Design review of a nanobody against an Sm domain-containing protein

The target is an Sm domain-containing protein from the TACK group of archaea, and the sequence used may be a single domain of it.

Target sequence: MWRIKLPKLPLAVLKSALNKKVRIKLKDNSTYEGQLIALDEYMNIALSDTIELDENNNPRVRWGITLIRGNNILWVEILE

The site is a patch of strands and adjoining loops, where aliphatic side chains lie among asparagines and charged residues. All structures and outcomes described here are computed, not measured.

Starting nanobody: EVQLVESGGGLVQAGGSLRLSCAASGFTFSNYIMTWYRQAPGKEREWVAAIFTSGTTNYADSVKGRFTISRDNSKNTVYLQMNSLKPEDTAVYYCNVIGFDPGGNLEQYWGQGTQVTVSS

In silico complex, binder last:
């Protein structure tokens, strides 16, 4: 499991994860998992097939496509 | 109020082309993604193409190389150029936007759809 902490994450590394499944932890302790389909220079991220995970990493809510504000991201894990 | 209005659908023969438009009004999102979805009879709605505020685009594998999503920010309009159309592209095409309002809240809106029919 490889996790990259923002804001030290190089944009090029995150761009290499386009179209891959990622897990994202937010600063409010929520966790999301989905396919990375878009990002911008401020690390705002769009995911498809997004699920919100509970504290045991079990699916809680399915969101479809969603948008995550970069300044709320604690870390990103590239799952493949 | 937010409105998304799709247009440009119609009947076309296989191998033909169509250009869909999605005119958006009534929102001032700082960051957003606009997405084309489609739903064929008896099937679940599937995403087709998406364009983010940055201009970054992405496509479902089934349409890569044939469809192009683009944006005209001056008209707040997103386009889907559909080339080399196949009968399996027959569906209602929906425009979707997800973005942050000025207060930072995440909002989502759907258009009512436009029919695309590709005959063999």
């Amino acid at each position: 499991m490889w996790r990259i902490k923002l804001p030290k994450l190089p944009l090029a590394v995150l761009k290499s994860a386009l179209n891959k499944k990622v897990r994202i932890k937010l600063k409010d302790n929520s966790t999301y998992e989905g396919q990375l389909i878009a990002l911008d220079e401020y690390m705002n991220i769009a995911l498809s097939d997004t699920i919100e995970l509970d504290e045991n990493n079990n699916p809680r809510v399915r969101w479809g496509i969603t948008l995550i504000r970069g300044n709320n991201i604690l870390w990103v894990e590239i799952l493949e | 109020e937010v409105q998304l209005v799709e247009s440009g659908g119609g009947l076309v023969q296989a191998g033909g082309s169509l250009r869909l438009s999605c005119a958006a009004s009534g929102f001032t999102f700082s960051n957003y993604i606009m997405t084309w979805y489609r739903q064929a009879p008896g099937k679940e709605r599937e995403w087709v193409a998406a364009i983010f505020t940055s201009g970054t685009t992405n496509y479902a594998d089934s349409v890569k190389g044939r469809f192009t999503i683009s944006r005209d920010n001056s008209k707040n309009t997103v386009y889907l150029q559909m080339n080399s159309l196949k009968p399996e592209d027959t569906a209602v095409y929906y425009c979707n936007v997800i973005g942050f309002d000025p207060g930072g809240n995440l909002e989502q809106y759907w258009g009512q759809g436009t029919q695309v029919t590709v005959s063999s």

At the start, binder I33 and W47 rest on target I37 and I65, binder F52 covers target A38, L39, D40, N44 and L67, and binder F100 meets target L67 and R69. Binder N31, S54 and N58 supply hydrogen bonds. Every change is to the binder, and each mutant is built on the incumbent, the best design so far.

1. The thing to know about F52->M with Y59->F, both in CDR2, is that the pair leaves predicted binding about the same. Methionine keeps the packing on target A38 and L39 but gives up the ring's contacts with target D40, N44 and L67. Binder F59 gains a backbone hydrogen bond to target N19, which may offset the loss. The starting design remains the incumbent.

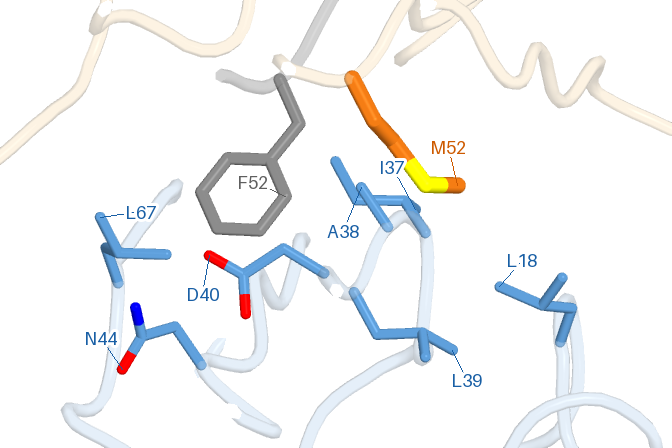
F52->M, with the old side chain gray, the new one orange, and target residues including A38, L39 and D40 blue. Only one of the repeated predictions is pictured each time, with dashes for its possible hydrogen bonds; the description keeps to bonds found in a majority of the models.

2. Swapped into the incumbent, N31->K, S54->G, T56->A and G104->Y severely impair predicted binding. The mutant cannot be placed reliably, so its contacts are unknown. In the incumbent, N31 of CDR1 hydrogen-bonds to target D40 and N44, while in CDR2, S54 bonds to the target L39 backbone and T56 touches target A38. Removing these side chains together may leave that stretch poorly held.

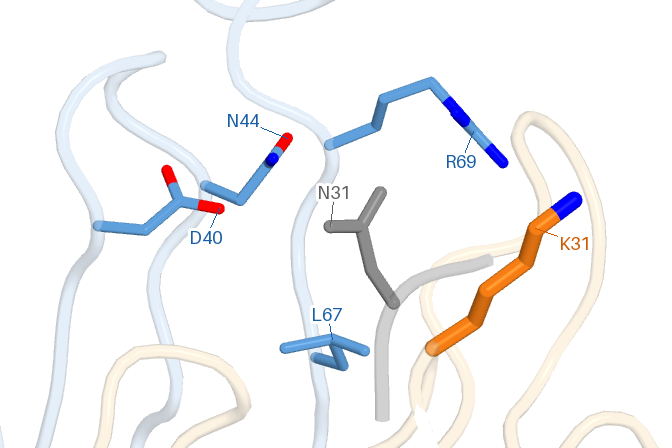
N31->K, overlaid on the incumbent's pose, near target D40 and N44.

3. G104->F and Q108->D, when placed in the incumbent's CDR3, shift predicted binding sharply for the worse. Binder G104 only grazes target R69, Q108 has no lasting contact, and the mutant has no dependable pose. The contacts do not explain the loss, though the loop may need glycine's flexibility.

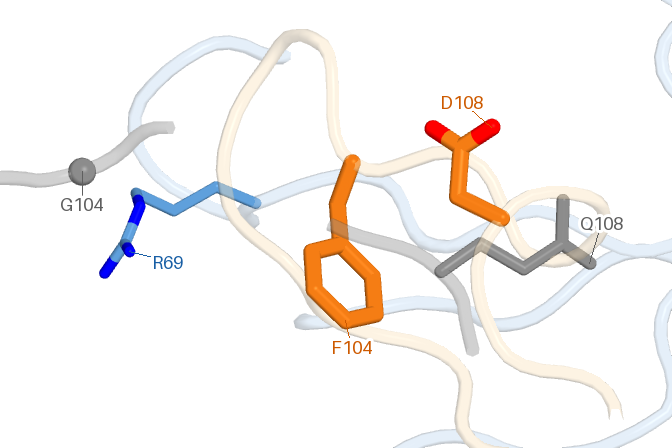
G104->F and Q108->D, overlaid on the incumbent's pose, with target R69.

4. With I33->F and T35->I in CDR1, F52->H in CDR2 and F100->Q in CDR3, the modelled interaction suffers. The original residues together cover much of the target's nonpolar surface, including I37, I65 and L67, and where their replacements sit is uncertain. Histidine and glutamine may be too polar for that surface, or the larger CDR1 side chains may crowd it.

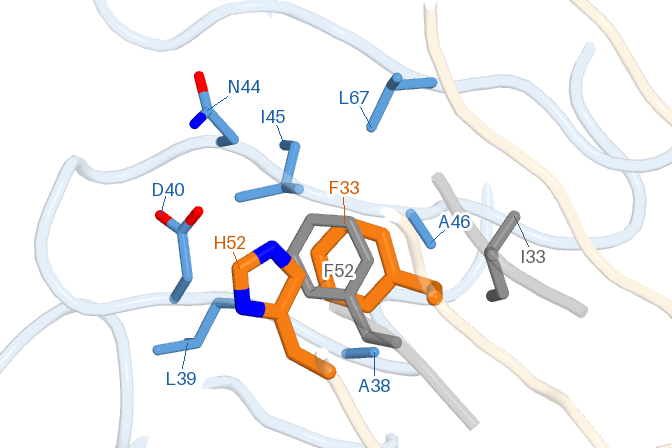
I33->F and F52->H beside target A38, D40, A46 and L67.

5. The verdict on S30->Y, Y32->F, F52->I and G99->A is greatly reduced predicted binding. Binder S30 and Y32 in CDR1 and G99 in CDR3 only brush target R69 or L67, so F52 is the main contact replaced. Branched isoleucine may fit its place less well than flexible methionine, but without a trustworthy pose any of the changes could be responsible.

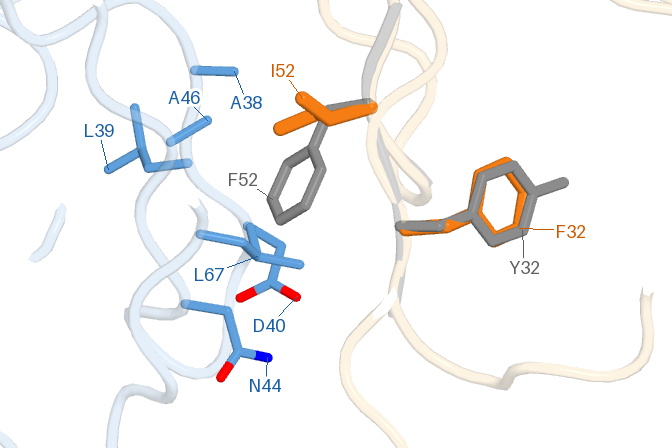
F52->I and Y32->F, overlaid on the incumbent's pose, near target A38, N44 and L67.

6. In silico, F52->M, S54->D and Y59->F in CDR2, with P102->S in CDR3, should raise affinity. Binder D54 trades serine's contacts with target L39 and D40 for a salt bridge to target K15. Binder M52 lies against target L18, A38 and L39, and the binder F59 backbone bonds to target N19. The pose shifts, bringing binder W47 onto target N19 and taking binder T35 and W47 off target I65. Since mutant 1 was neutral, the gain appears to require D54, S102 or both. The charge pair is the more visible explanation, as binder position 102 makes no stable contact before or after. This mutant becomes the incumbent.

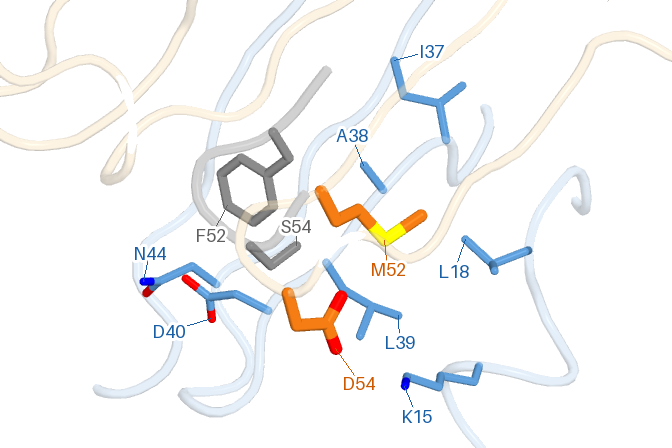
F52->M and S54->D with target K15, L18, A38, L39 and D40.

7. The thing to know about F59->Y in CDR2 with G104->L in CDR3 is that the pair weakens the predicted interaction. Either ring at binder position 59 allows the backbone bond to target N19. Leucine, however, loses the backbone hydrogen bond that binder G104 now makes to target R69, and binder I98, L106 and W110 lose packing on target T66, L67 and I65, respectively. This suggests a disturbed CDR3 loop.

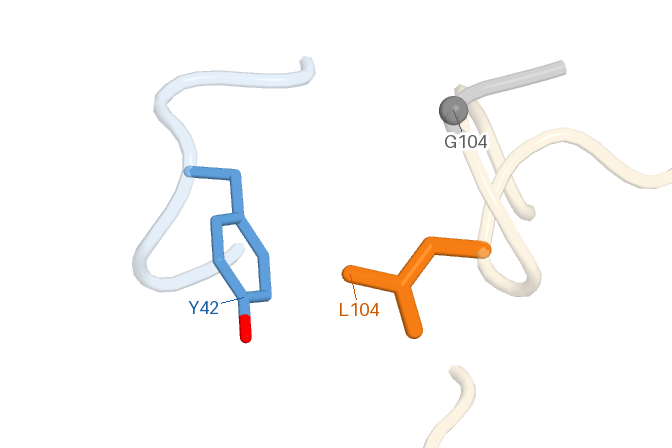
G104->L near target Y42, with the incumbent overlaid on the mutant's pose.

8. Swapped into the incumbent, F29->Y in CDR1 and T56->S in CDR2 boost predicted binding. Binder position 29 has no steady contact either way, while position 56 moves from skimming target K15 to skimming target L39 and D40. Binder M52 leaves target L18 for D40 and N44, and binder I33 moves from target A38 to A46. The salt bridge to target K15 disappears, so it seems dispensable, and the repacking may account for the gain. Both changes are carried forward.

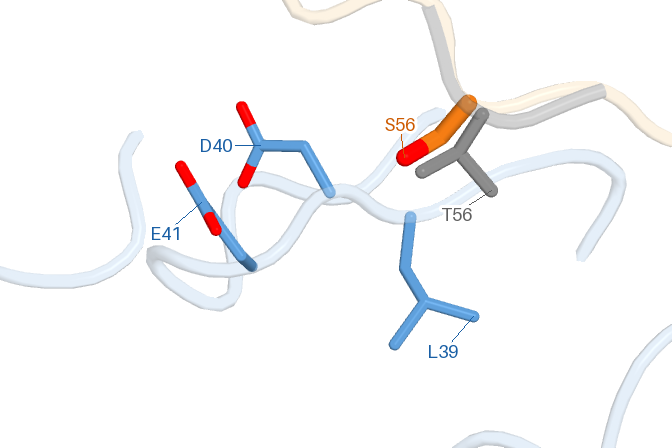
T56->S beside target L39, D40 and E41, with the earlier binder overlaid on the mutant's pose.

9. I33->Y in CDR1 with F100->Y and Q108->R in CDR3, when placed in the incumbent, shifts predicted binding unfavorably. Binder Y33 exchanges target A46 for I37, A38 and I65, bonding to the I37 backbone. Binder Y100 leaves target L67 and R69 for the target L39 backbone, while binder R108 bonds to target T66 and the L67 backbone. These new hydrogen bonds belong to a different pose, which apparently fits less well overall.

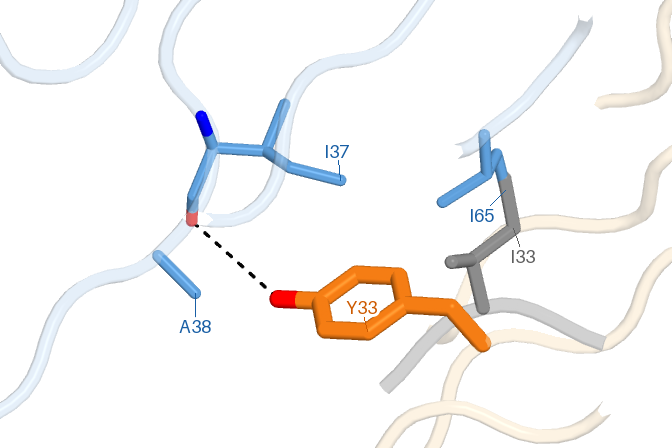
I33->Y with target I37, A38 and I65, the incumbent overlaid on the mutant's pose.

10. With N96->D, G99->W and F100->L, all in CDR3, the modelled interaction suffers badly. Leucine keeps target R69 but loses the ring's packing on target L67, which the bulky tryptophan hardly reaches. Aspartate loosens the contact with target I65, a nonpolar partner poorly suited to a charge. Binder I33 and W110 also lose their packing on target A46 and I65, so reduced hydrophobic coverage is a plausible cause.

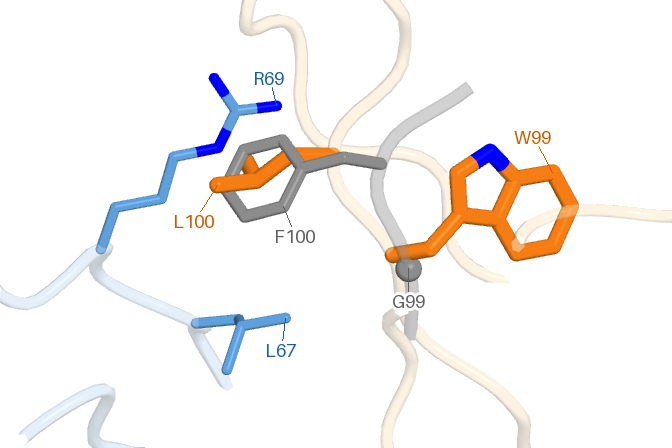
F100->L and G99->W beside target L67 and R69.

11. The verdict on I33->V in CDR1, T53->S in CDR2 and F100->Y in CDR3 is improved predicted binding. Tyrosine preserves the ring's packing on target L67 and R69 and adds a hydrogen bond to the L67 backbone. Valine still meets target A46, and binder position 53 remains without steady contact. The added bond is a likely contributor, but mutant 9 also carried Y100, so any benefit seems to depend on the accompanying changes. This mutant becomes the incumbent.

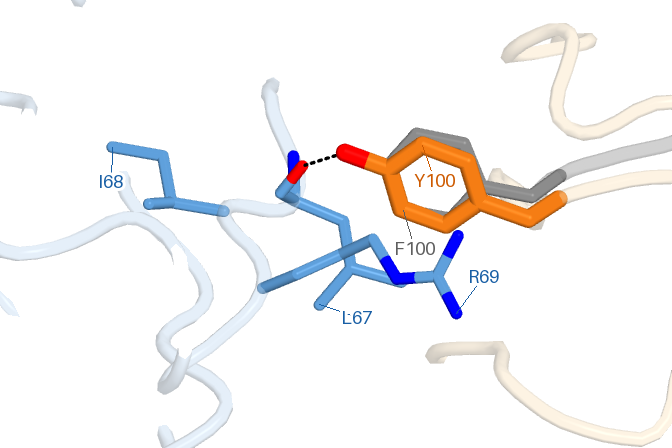
F100->Y with target L67, I68 and R69.

12. In silico, Y32->N in CDR1, N58->A in CDR2 and L106->Y in CDR3 should lower affinity steeply. No reliable pose emerges. Binder Y32 and L106 are marginal contacts, whereas binder N58 lies against target L18 and I37 and hydrogen-bonds to target N19 and the I37 backbone. Alanine's methyl group cannot form such bonds, making it the leading suspect.

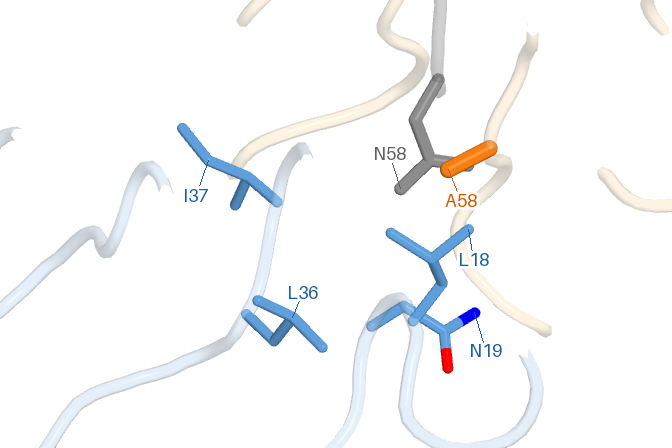
N58->A beside target L18, N19 and I37.

13. The thing to know about N58->L in CDR2 with G99->P in CDR3 is that the pair greatly weakens the predicted interaction. Leucine is close to asparagine in size but lacks the amide that engages target N19 and I37. Proline, replacing a glycine near target L67, may also strain the loop. The mutant's placement is too uncertain to check either idea.

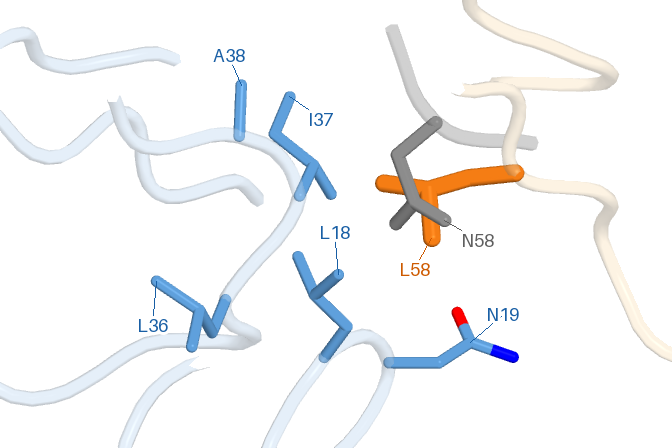
N58->L with target L18, N19, I37 and A38.

14. Swapped into the incumbent's CDR2, M52->L and N58->S strongly impair predicted binding. Leucine retains target A38, L39 and D40 but misses N44 and L67, which the longer methionine reaches. Serine keeps target L18 and the I37 backbone bond, yet loses the bond to target N19 and the packing on I37. Both replacements preserve the general chemistry, which suggests that reach matters too.

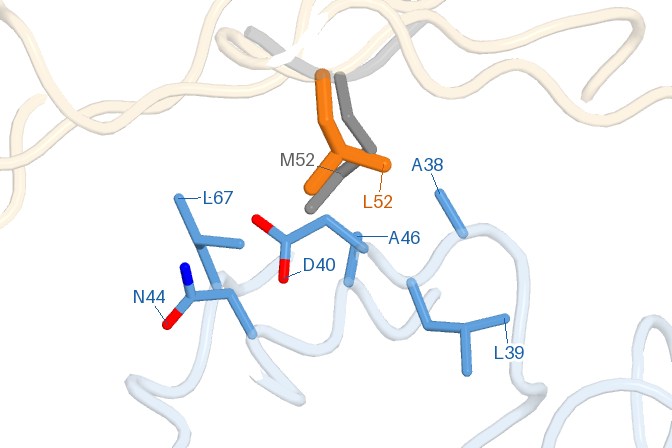
M52->L among target A38, L39, D40, N44 and L67.

15. T35->R in CDR1 with N96->E and Y100->T in CDR3, when placed in the incumbent, shifts predicted binding far downward. Binder T35 and N96 lightly touch target I65, so their replacements may force charges against a nonpolar surface. Threonine also removes the ring that rests on target L67 and R69. Both explanations are tentative because the mutant has no credible pose.

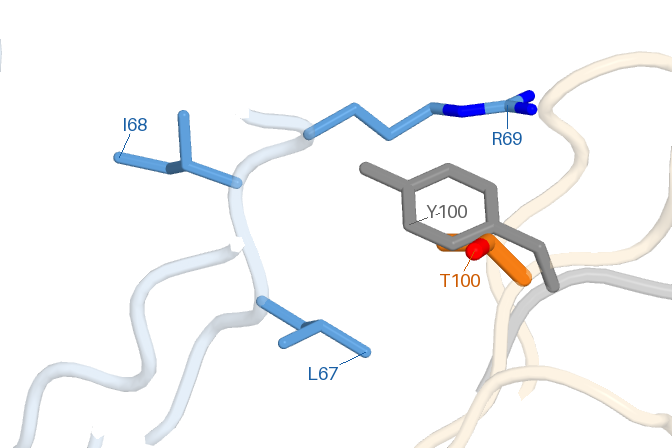
Y100->T, overlaid on the incumbent's pose, near target L67, I68 and R69.

16. With N31->S in CDR1 and N58->H and F59->L in CDR2, the modelled interaction suffers heavily. Histidine spreads onto target A38 and L39 and bonds to the L39 backbone, but abandons asparagine's bonds to target N19 and I37. Binder position 59 also loses its backbone bond to target N19, while binder position 31 stays peripheral. Broader packing apparently cannot replace the hold on target N19.

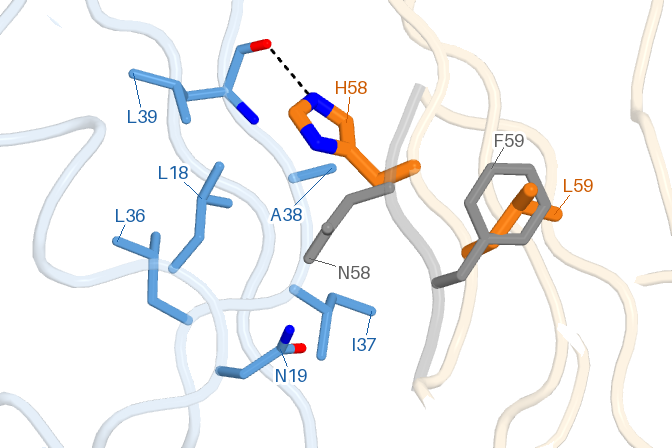
N58->H and F59->L beside target L18, N19, I37 and L39.

17. The verdict on N58->M with F59->V, both in CDR2, is much reduced predicted binding. Methionine lies on target L18, A38 and L39 without asparagine's hydrogen bonds, and valine loses the backbone bond to target N19. Binder S56 gains packing on target D40, but again this seems a poor exchange for the polar contacts.

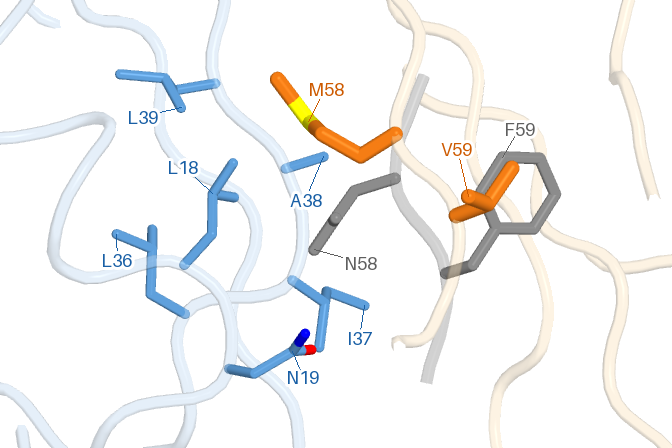
N58->M and F59->V with target L18, N19, A38 and L39.

The best design overall is mutant 11, which is predicted to bind far better than the start and has a confidently modelled interface. It carries F29->Y, I33->V, F52->M, T53->S, S54->D, T56->S, Y59->F, F100->Y and P102->S.

Final nanobody: EVQLVESGGGLVQAGGSLRLSCAASGFTYSNYVMTWYRQAPGKEREWVAAIMSDGSTNFADSVKGRFTISRDNSKNTVYLQMNSLKPEDTAVYYCNVIGYDSGGNLEQYWGQGTQVTVSS

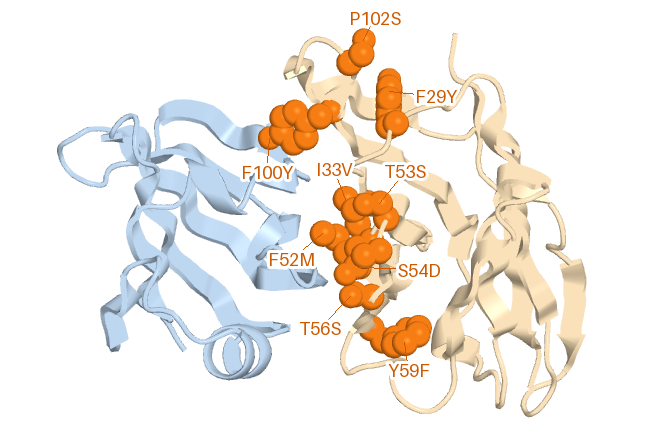
The whole final complex, with the target pale blue, the binder pale orange and side chains that differ from the start as orange spheres.

The predictions favor a binder that covers the target's nonpolar strands while hydrogen-bonding to their backbone and to target N19. Asparagine at binder position 58 suits this well, bonding to target N19 and the I37 backbone. Every mutant replacing it fares far worse, although none changes it alone. Binder W47, D61 and the F59 backbone complete the hold on target N19.

For packing, the predictions favor a long, flexible methionine at binder position 52, reaching from target A38 to L67, and a compact aliphatic residue at binder position 33, over target A46. Binder I98 covers target I65 and T66. Binder position 100 calls for an aromatic ring against target L67 and R69, where tyrosine can add a bond to the backbone. Binder D54 is less clear-cut, since it bonds to the target E41 backbone but sits near the like charges of target D40 and E41.

As far as combined changes can show, the predictions argue against replacing binder N58, G99 or G104, losing the ring at binder position 59 or 100, putting a large ring at binder position 33, or placing charges near target I65.